Researcher: The target is the ML domain-containing protein from Rhabditophanes sp. KR3021.

Target sequence: MTSCSNIIFVLAICAITVNCYPERVWSNVHFKNCKSKYEVVKVESTCNYVDDKCIFKHGQSPLLKITFRPNNAALGLTAGVKAKLDSSFVDFTLDNNDACLSGNVRCPLTPGETQQYIQGVNIREEYPNVGVQVNWQLFDNETKEAAVCIVFLGSVEN

Starting minibinder: NQEEEDELDLYSEEERRPLNEKNDPLIGPLLELDPEELEAAYEKMKEKYGEGMAKAILQIVLRRKRQRQ

Folding the sequences together gives this model.
């Protein structure tokens, strides 16, 4: 789907201010739970989702959305990302790993109140064109335990 | 940490297979390097991309070189 904000008569005149963005299309992502303390309701992404894998194209910045329900109070959550590339795990450092500040999570967290963590990732040019297992965790700032821990598959492409 | 990574290693090699096996513009040239050239390239990648990514790329190259034999 494509949504276009269009200044039709401006095309004849000068600098283009029209931004045509594809609307974000969310796909359900199949995932495995790696001992989340909270209930993980679903995982979604704006990646092109094919054959149970996110297609990660270089130069794109897909979003990941994790819907979860806390079963205890928490002051905040911190994200940690690892990916298995072929045979090696690589730690990925987010620009901002504070889920309260950059991840859409309302903090402090209230038991039973379902929330959505949302974060974009940039698929950098040096990432090899291989299959990948992505591990995404949200850690409780106090206990350091994984409130959310999910694993899903991707495929890096040009 | 090996024990943490083992707990996160939840998919088989077959399940992780890429959907598209096209040549990688970065990996492809590395496959043509001899051991000394590859070591020099690894040190440059370490400086540019960090040790974790550089090691991952190197391991892919070495595995693919072995598969070509």
């Amino acid at each position: 789907m494509t949504s276009c904000s269009n200044i039709i008569f401006v095309l004849a005149i000068c600098a283009i201010t029209v931004n045509c963005y594809p609307e974000r299309v969310w796909s359900n992502v199949h995932f495995k739970n790696c001992k989340s303390k909270y209930e993980v309701v679903k995982v979604e992404s704006t990646c092109n989702y094919v054959d149970d894998k996110c297609i990660f194209k270089h130069g794109q910045s897909p979003l990941l959305k994790i819907t979860f329900r806390p079963n205890n109070a928490a002051l905040g959550l911190t994200a940690g990302v690892k990916a298995k590339l072929d045979s090696s795990f690589v730690d990925f450092t987010l620009d901002n790993n504070d889920a309260c500040l950059s991840g859409n999570v309302r903090c402090p967290l209230t038991p039973g109140e379902t929330q959505q963590y949302i974060q974009g990732v940039n698929i950098r040019e040096e990432y090899p064109n291989v299959g990948v297992q992505v591990n995404w965790q949200l850690f409780d700032n106090e206990t350091k335990e994984a409130a959310v821990c999910i694993v899903f598959l991707g495929s890096v492409e040009n | 940490n090996q024990e943490e990574e083992d707990e996160l290693d939840l998919y088989s090699e077959e399940e992780r297979r890429p959907l598209n096996e096209k040549n990688d513009p970065l990996i492809g040239p590395l496959l043509e390097l001899d051991p000394e050239e590859l070591e020099a390239a690894y040190e440059k990648m370490k400086e540019k991309y960090g040790e974790g990514m550089a090691k991952a790329i190197l391991q892919i190259v070495l595995r693919r070189k072995r598969q070509r034999q």

All structures and binding outcomes here are computed predictions, not laboratory measurements.

What happens if the binder takes asparagine 20 to alanine, lysine 22 to arginine and leucine 26 to glutamate?

Modeller: This mutant is a far poorer predicted binder, with no reliable placement on the target. Originally, Asn20 rests against target Glu157, Lys22 grazes target Asn129, and Leu26 lies against target Glu126. A glutamate beside Glu126 could be repelled, but the three effects cannot be separated.

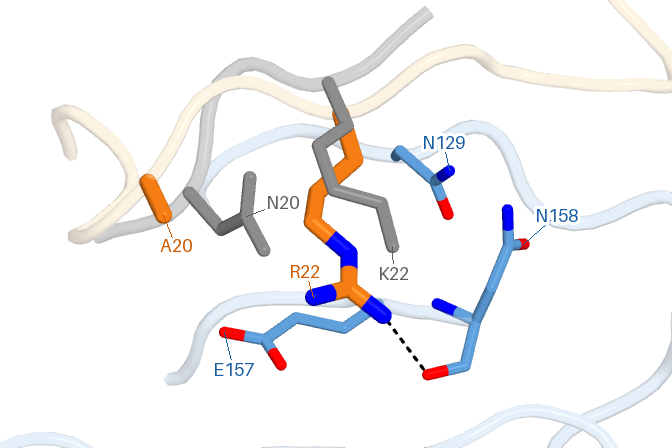
Asparagine 20 to alanine and lysine 22 to arginine, with old side chains gray, new ones orange, and target Asn129, Glu157 and Asn158 blue. These views use one predicted model apiece and draw its polar contacts as dashes; some don't hold up in repeat predictions, and the text doesn't count them.

Researcher: What about leucine 10 to glycine?

Modeller: That is predicted to diminish binding sharply, and the binder's position becomes uncertain. Its Leu10 sits in a loop, touching target Lys32, Cys34 and Val151 while its backbone hydrogen-bonds to Lys32 and Gln133. Glycine removes the nonpolar side chain and probably loosens the loop.

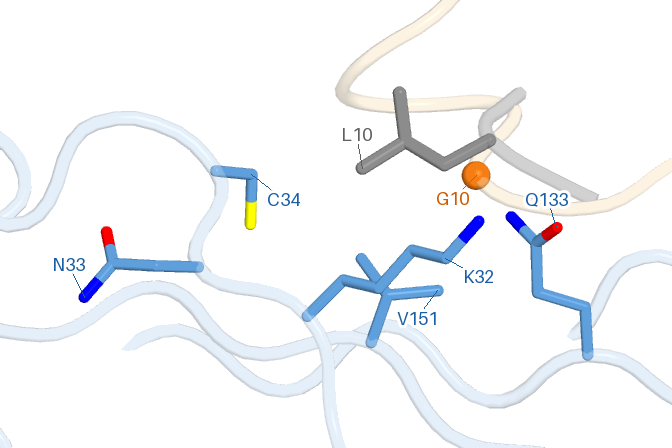
Leucine 10 to glycine, with target Lys32, Cys34, Gln133 and Val151.

Researcher: And leucine 8 to isoleucine, arginine 16 to glutamate and arginine 63 to lysine together?

Modeller: They are predicted to boost binding, so this becomes the best design so far. In the binder's loop, Arg16 puts a positive charge near target Lys84, whereas Glu16 forms a salt bridge with it. Lys63 preserves the salt bridge to target Asp86, while Ile8 loses leucine's packing on target Lys82, Phe89 and Asn135. Relieving the repulsion may help, though this mutant alone cannot assign credit.

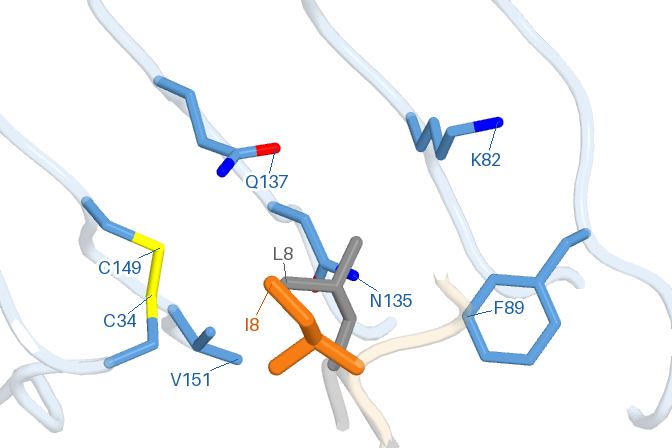
Leucine 8 to isoleucine, with target Cys34, Lys82, Phe89 and Asn135.

Researcher: From there, how does isoleucine 60 to valine fare?

Modeller: It gives a poorer predicted binder. Ile60, in the binder's fourth helix, lies against target Asp86 and Pro128, while valine meets Val130 instead. The shorter side chain probably fills this space less well, and new hydrogen bonds elsewhere do not compensate.

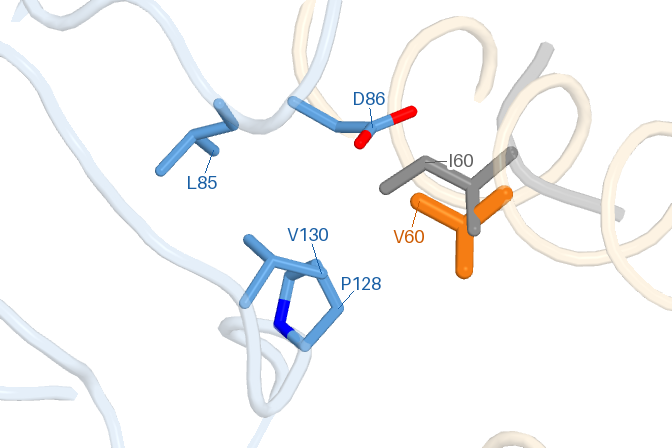
Isoleucine 60 to valine, with target Asp86, Pro128 and Val130.

Researcher: Suppose we change glutamate 16 to glutamine?

Modeller: The substitution is predicted to boost binding and is carried forward. The salt bridge to target Lys84 goes, but Gln16 hydrogen-bonds to the target backbone at Lys84, Asp86 and Gly131, and nestles against Gly131, Val132 and Leu153. Unlike a carboxylate, an amide can donate hydrogen bonds as well as accept them, which seems to suit this site.

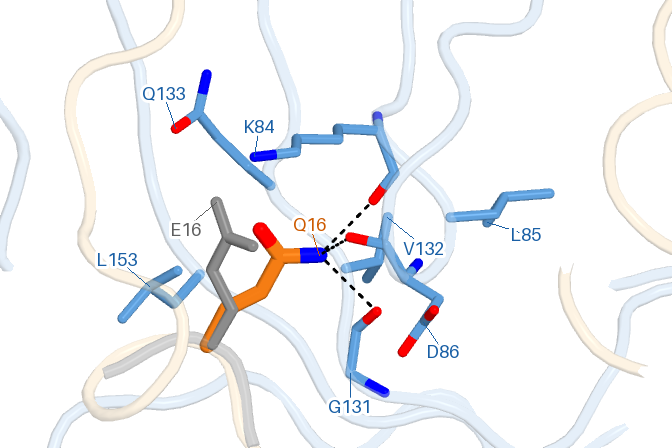
Glutamate 16 to glutamine, with target Lys84, Asp86, Gly131, Val132 and Leu153.

Researcher: What of aspartate 9 to lysine, glutamate 15 to asparagine and isoleucine 60 to phenylalanine?

Modeller: The result is a much poorer predicted binder, without a dependable bound arrangement. Asp9 pairs with target Lys84, so lysine could turn attraction into repulsion. Phenylalanine might crowd Ile60's spot by target Asp86, Pro128 and Val130, while Glu15 bonds to target Lys53 through its backbone. No single substitution can be blamed.

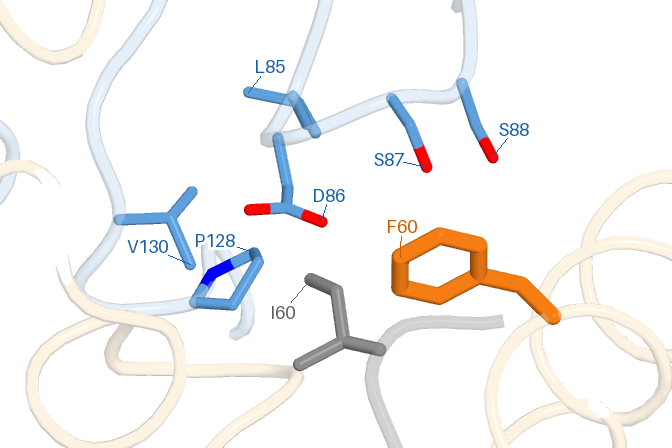
Isoleucine 60 to phenylalanine, laid onto the earlier design's pose, with target Asp86, Pro128 and Val130.

Researcher: How about leucine 19 to proline?

Modeller: Proline is predicted to diminish binding greatly. The binder's Leu19 covers target Val50, Asp51, Lys53 and Ile55, and its backbone hydrogen-bonds to Ser155. Pro19 holds no lasting contact, probably because its ring lacks both leucine's reach and a backbone NH.

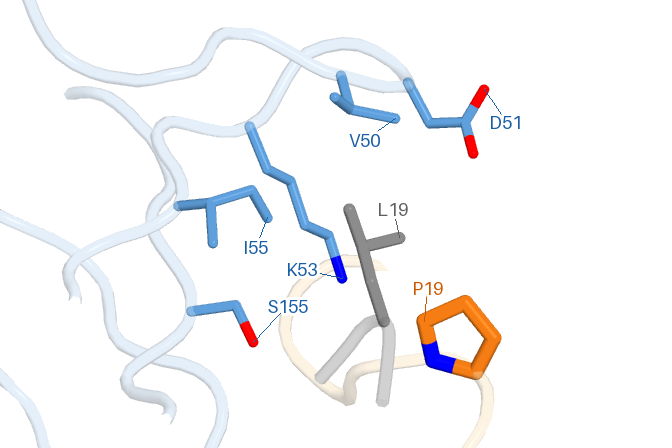
Leucine 19 to proline, with target Val50, Lys53, Ile55 and Ser155.

Researcher: And tyrosine 11 to arginine, aspartate 24 to asparagine and isoleucine 57 to threonine?

Modeller: This mutant is a far poorer predicted binder and cannot be placed with confidence. Tyr11 lies across target Lys32, Gln133, Val151, Phe152 and Leu153, a partly nonpolar surface that may suit arginine badly. Asp24 bonds to the backbone of target Asn129 and Ile57 touches target Pro128, so those substitutions could also contribute.

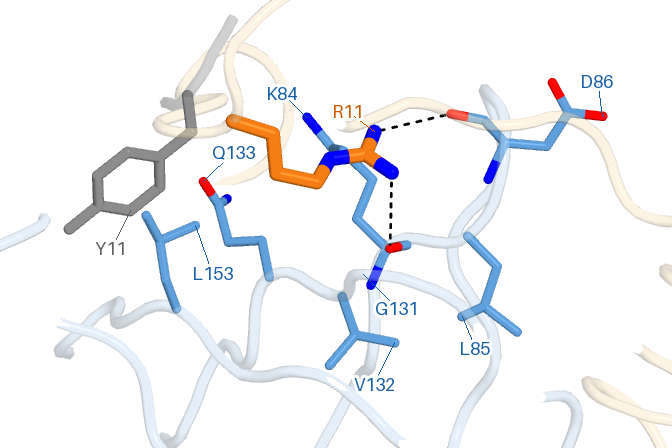
Tyrosine 11 to arginine, with target Lys84, Val132, Gln133 and Leu153.

Researcher: What does glutamine 16 to leucine do?

Modeller: It is predicted to diminish binding. Leu16 fits against target Lys84, Val132, Gln133 and Leu153, but cannot make glutamine's hydrogen bonds to the target backbone. Filling the space is apparently not enough.

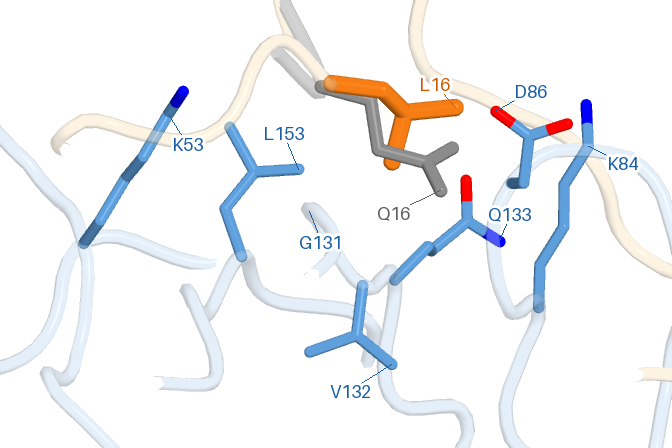
Glutamine 16 to leucine, with target Lys84, Val132, Gln133 and Leu153.

Researcher: And isoleucine 8 to leucine?

Modeller: That makes a better predicted binder, now the best design so far. Ile8, in the binder's first helix, packs only against target Cys34; leucine also reaches Lys82, Phe89 and Asn135. Backbone hydrogen bonds at position 8 are lost, but the binder's Asp9 gains a hydrogen bond to target Gln133. Branching farther from the backbone seems to fit better, suggesting that the earlier triple mutant improved despite its isoleucine.

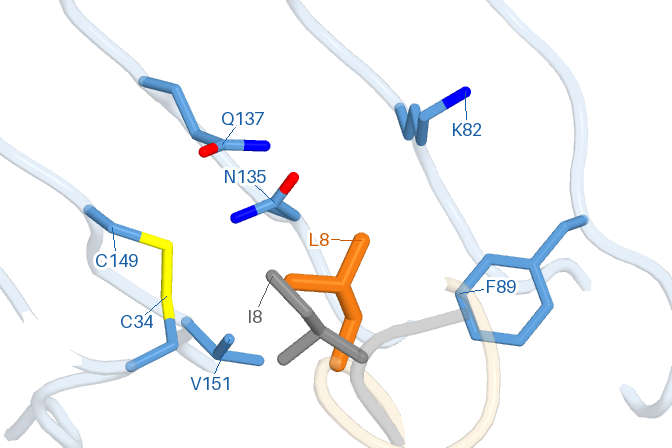
Isoleucine 8 to leucine, with target Cys34, Lys82, Phe89 and Asn135.

Researcher: What follows from aspartate 9 to serine, leucine 10 to glycine and glutamine 59 to asparagine?

Modeller: Together they are predicted to diminish binding. Ser9 loses the salt bridge to target Lys84, and Gly10 keeps its backbone hydrogen bonds but gives up packing on target Lys32, Cys34 and Val151. Asn59 gains a hydrogen bond to target Ser88. The contacts do not explain why this setback is milder than Gly10 alone in the starting design.

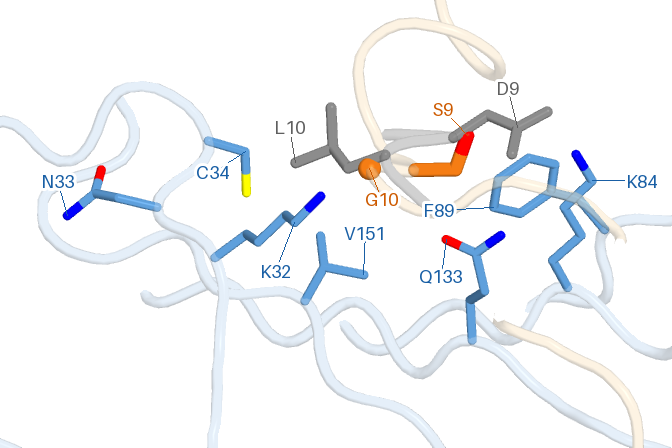
Leucine 10 to glycine and aspartate 9 to serine, with target Lys32, Cys34, Lys84 and Val151.

Researcher: How does glutamine 16 to arginine compare?

Modeller: It is a much poorer predicted binder. Arg16 still bonds to the backbone of target Asp86, but loses the bonds to Lys84, Gly131 and Gln133 and brings positive charge close to Lys84. Both effects probably count against it.

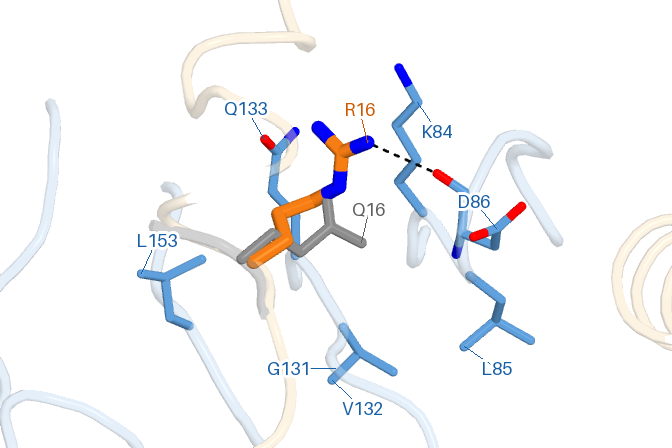
Glutamine 16 to arginine, with target Lys84, Asp86, Gly131 and Gln133.

Researcher: What about glutamine 16 to serine, leucine 26 to phenylalanine and arginine 64 to lysine?

Modeller: The combination is predicted to diminish binding. Ser16 only brushes the site glutamine fills. Phe26 meets target Glu126 as leucine does, and Lys64 loses arginine's faint contact with target Asn129 and Val130. Serine's short reach is a plausible cause, though it is not isolated.

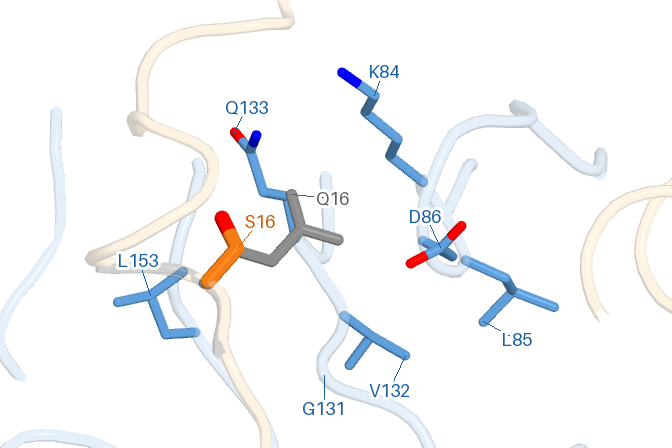
Glutamine 16 to serine, with target Gly131, Val132, Gln133 and Leu153.

Researcher: And glutamate 7 to glutamine?

Modeller: Predicted binding is essentially unchanged, and Glu7 stays. This residue of the binder's first helix only skims target Cys34 and Lys35, and glutamine skims Cys34, so the charge seems to matter little.

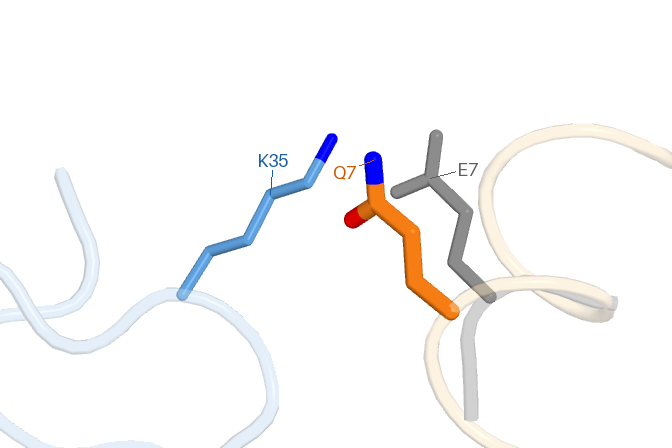
Glutamate 7 to glutamine, with target Lys35.

Researcher: What happens with leucine 19 to glutamate?

Modeller: A poorer predicted binder results. Glu19 loses the packing on target Val50, Lys53 and Ile55 and the backbone bond to Ser155, and sits near the like-charged Asp51. As with proline, losing leucine's nonpolar cover appears costly.

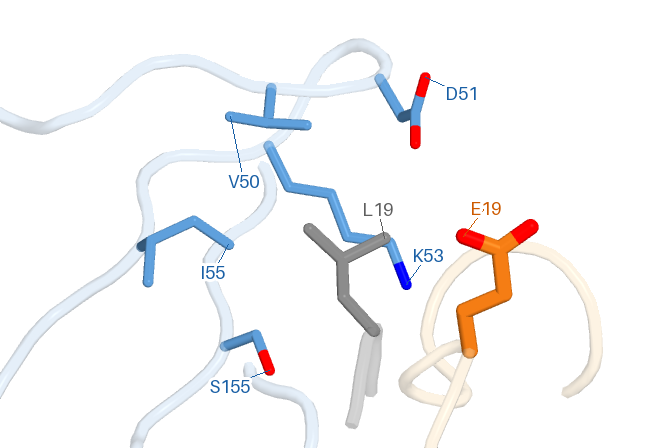
Leucine 19 to glutamate, with target Val50, Asp51, Ile55 and Ser155.

Researcher: And tyrosine 11 to tryptophan?

Modeller: Tryptophan is predicted to diminish binding markedly. It keeps tyrosine's contacts and adds target Phe31, while the binder's Leu19 shifts from target Ser155 toward Asp51. The larger ring may strain the fit, but the contacts do not explain so large a drop.

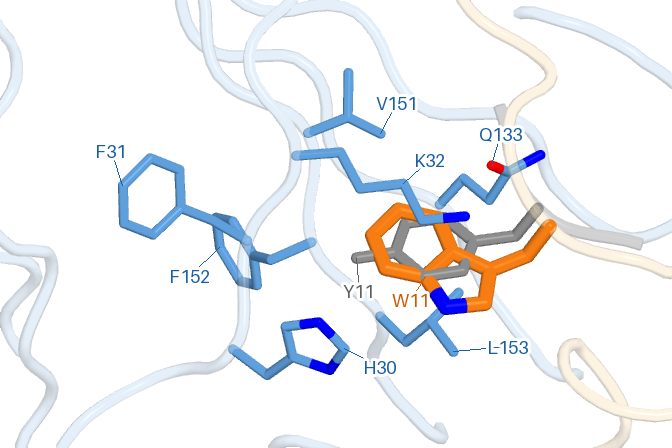
Tyrosine 11 to tryptophan, with target Phe31, Lys32, Gln133, Val151, Phe152 and Leu153.

Researcher: Which design is best overall?

Modeller: The one carrying arginine 16 to glutamine and arginine 63 to lysine, with Leu8 restored. It is a far better predicted binder than the start, with a confidently modelled interface. Reverting position 16 alone shows that glutamine matters greatly; Lys63 is never tested by itself.

Its sequence: NQEEEDELDLYSEEEQRPLNEKNDPLIGPLLELDPEELEAAYEKMKEKYGEGMAKAILQIVLKRKRQRQ

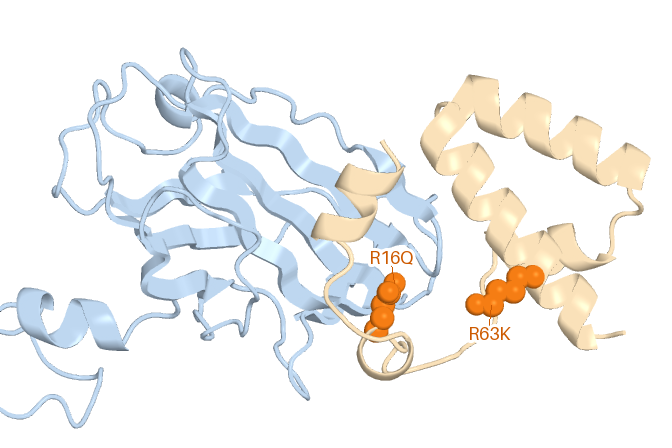
The whole final complex, with the target pale blue, the binder pale orange and the side chains that differ from the start as orange spheres.

Researcher: So what does this target want from a binder?

Modeller: The predictions favor glutamine at binder position 16, a neutral side chain long enough to hydrogen-bond to the target backbone at Lys84, Asp86 and Gly131. They favor leucines at 8, against target Phe89; at 10, against Cys34 and Val151; and at 19, against Val50 and Ile55. Tyrosine suits position 11, beside target Phe152 and Leu153, and isoleucine suits 60, by target Pro128. Salt bridges from binder Asp9 to target Lys84 and from binder Lys63 to target Asp86 complete the picture, though their individual worth is unknown.

The predictions argue against positive charge near target Lys84, glutamate or proline at binder position 19, shrinking the side chains at 10 or 60, and enlarging the ring at 11.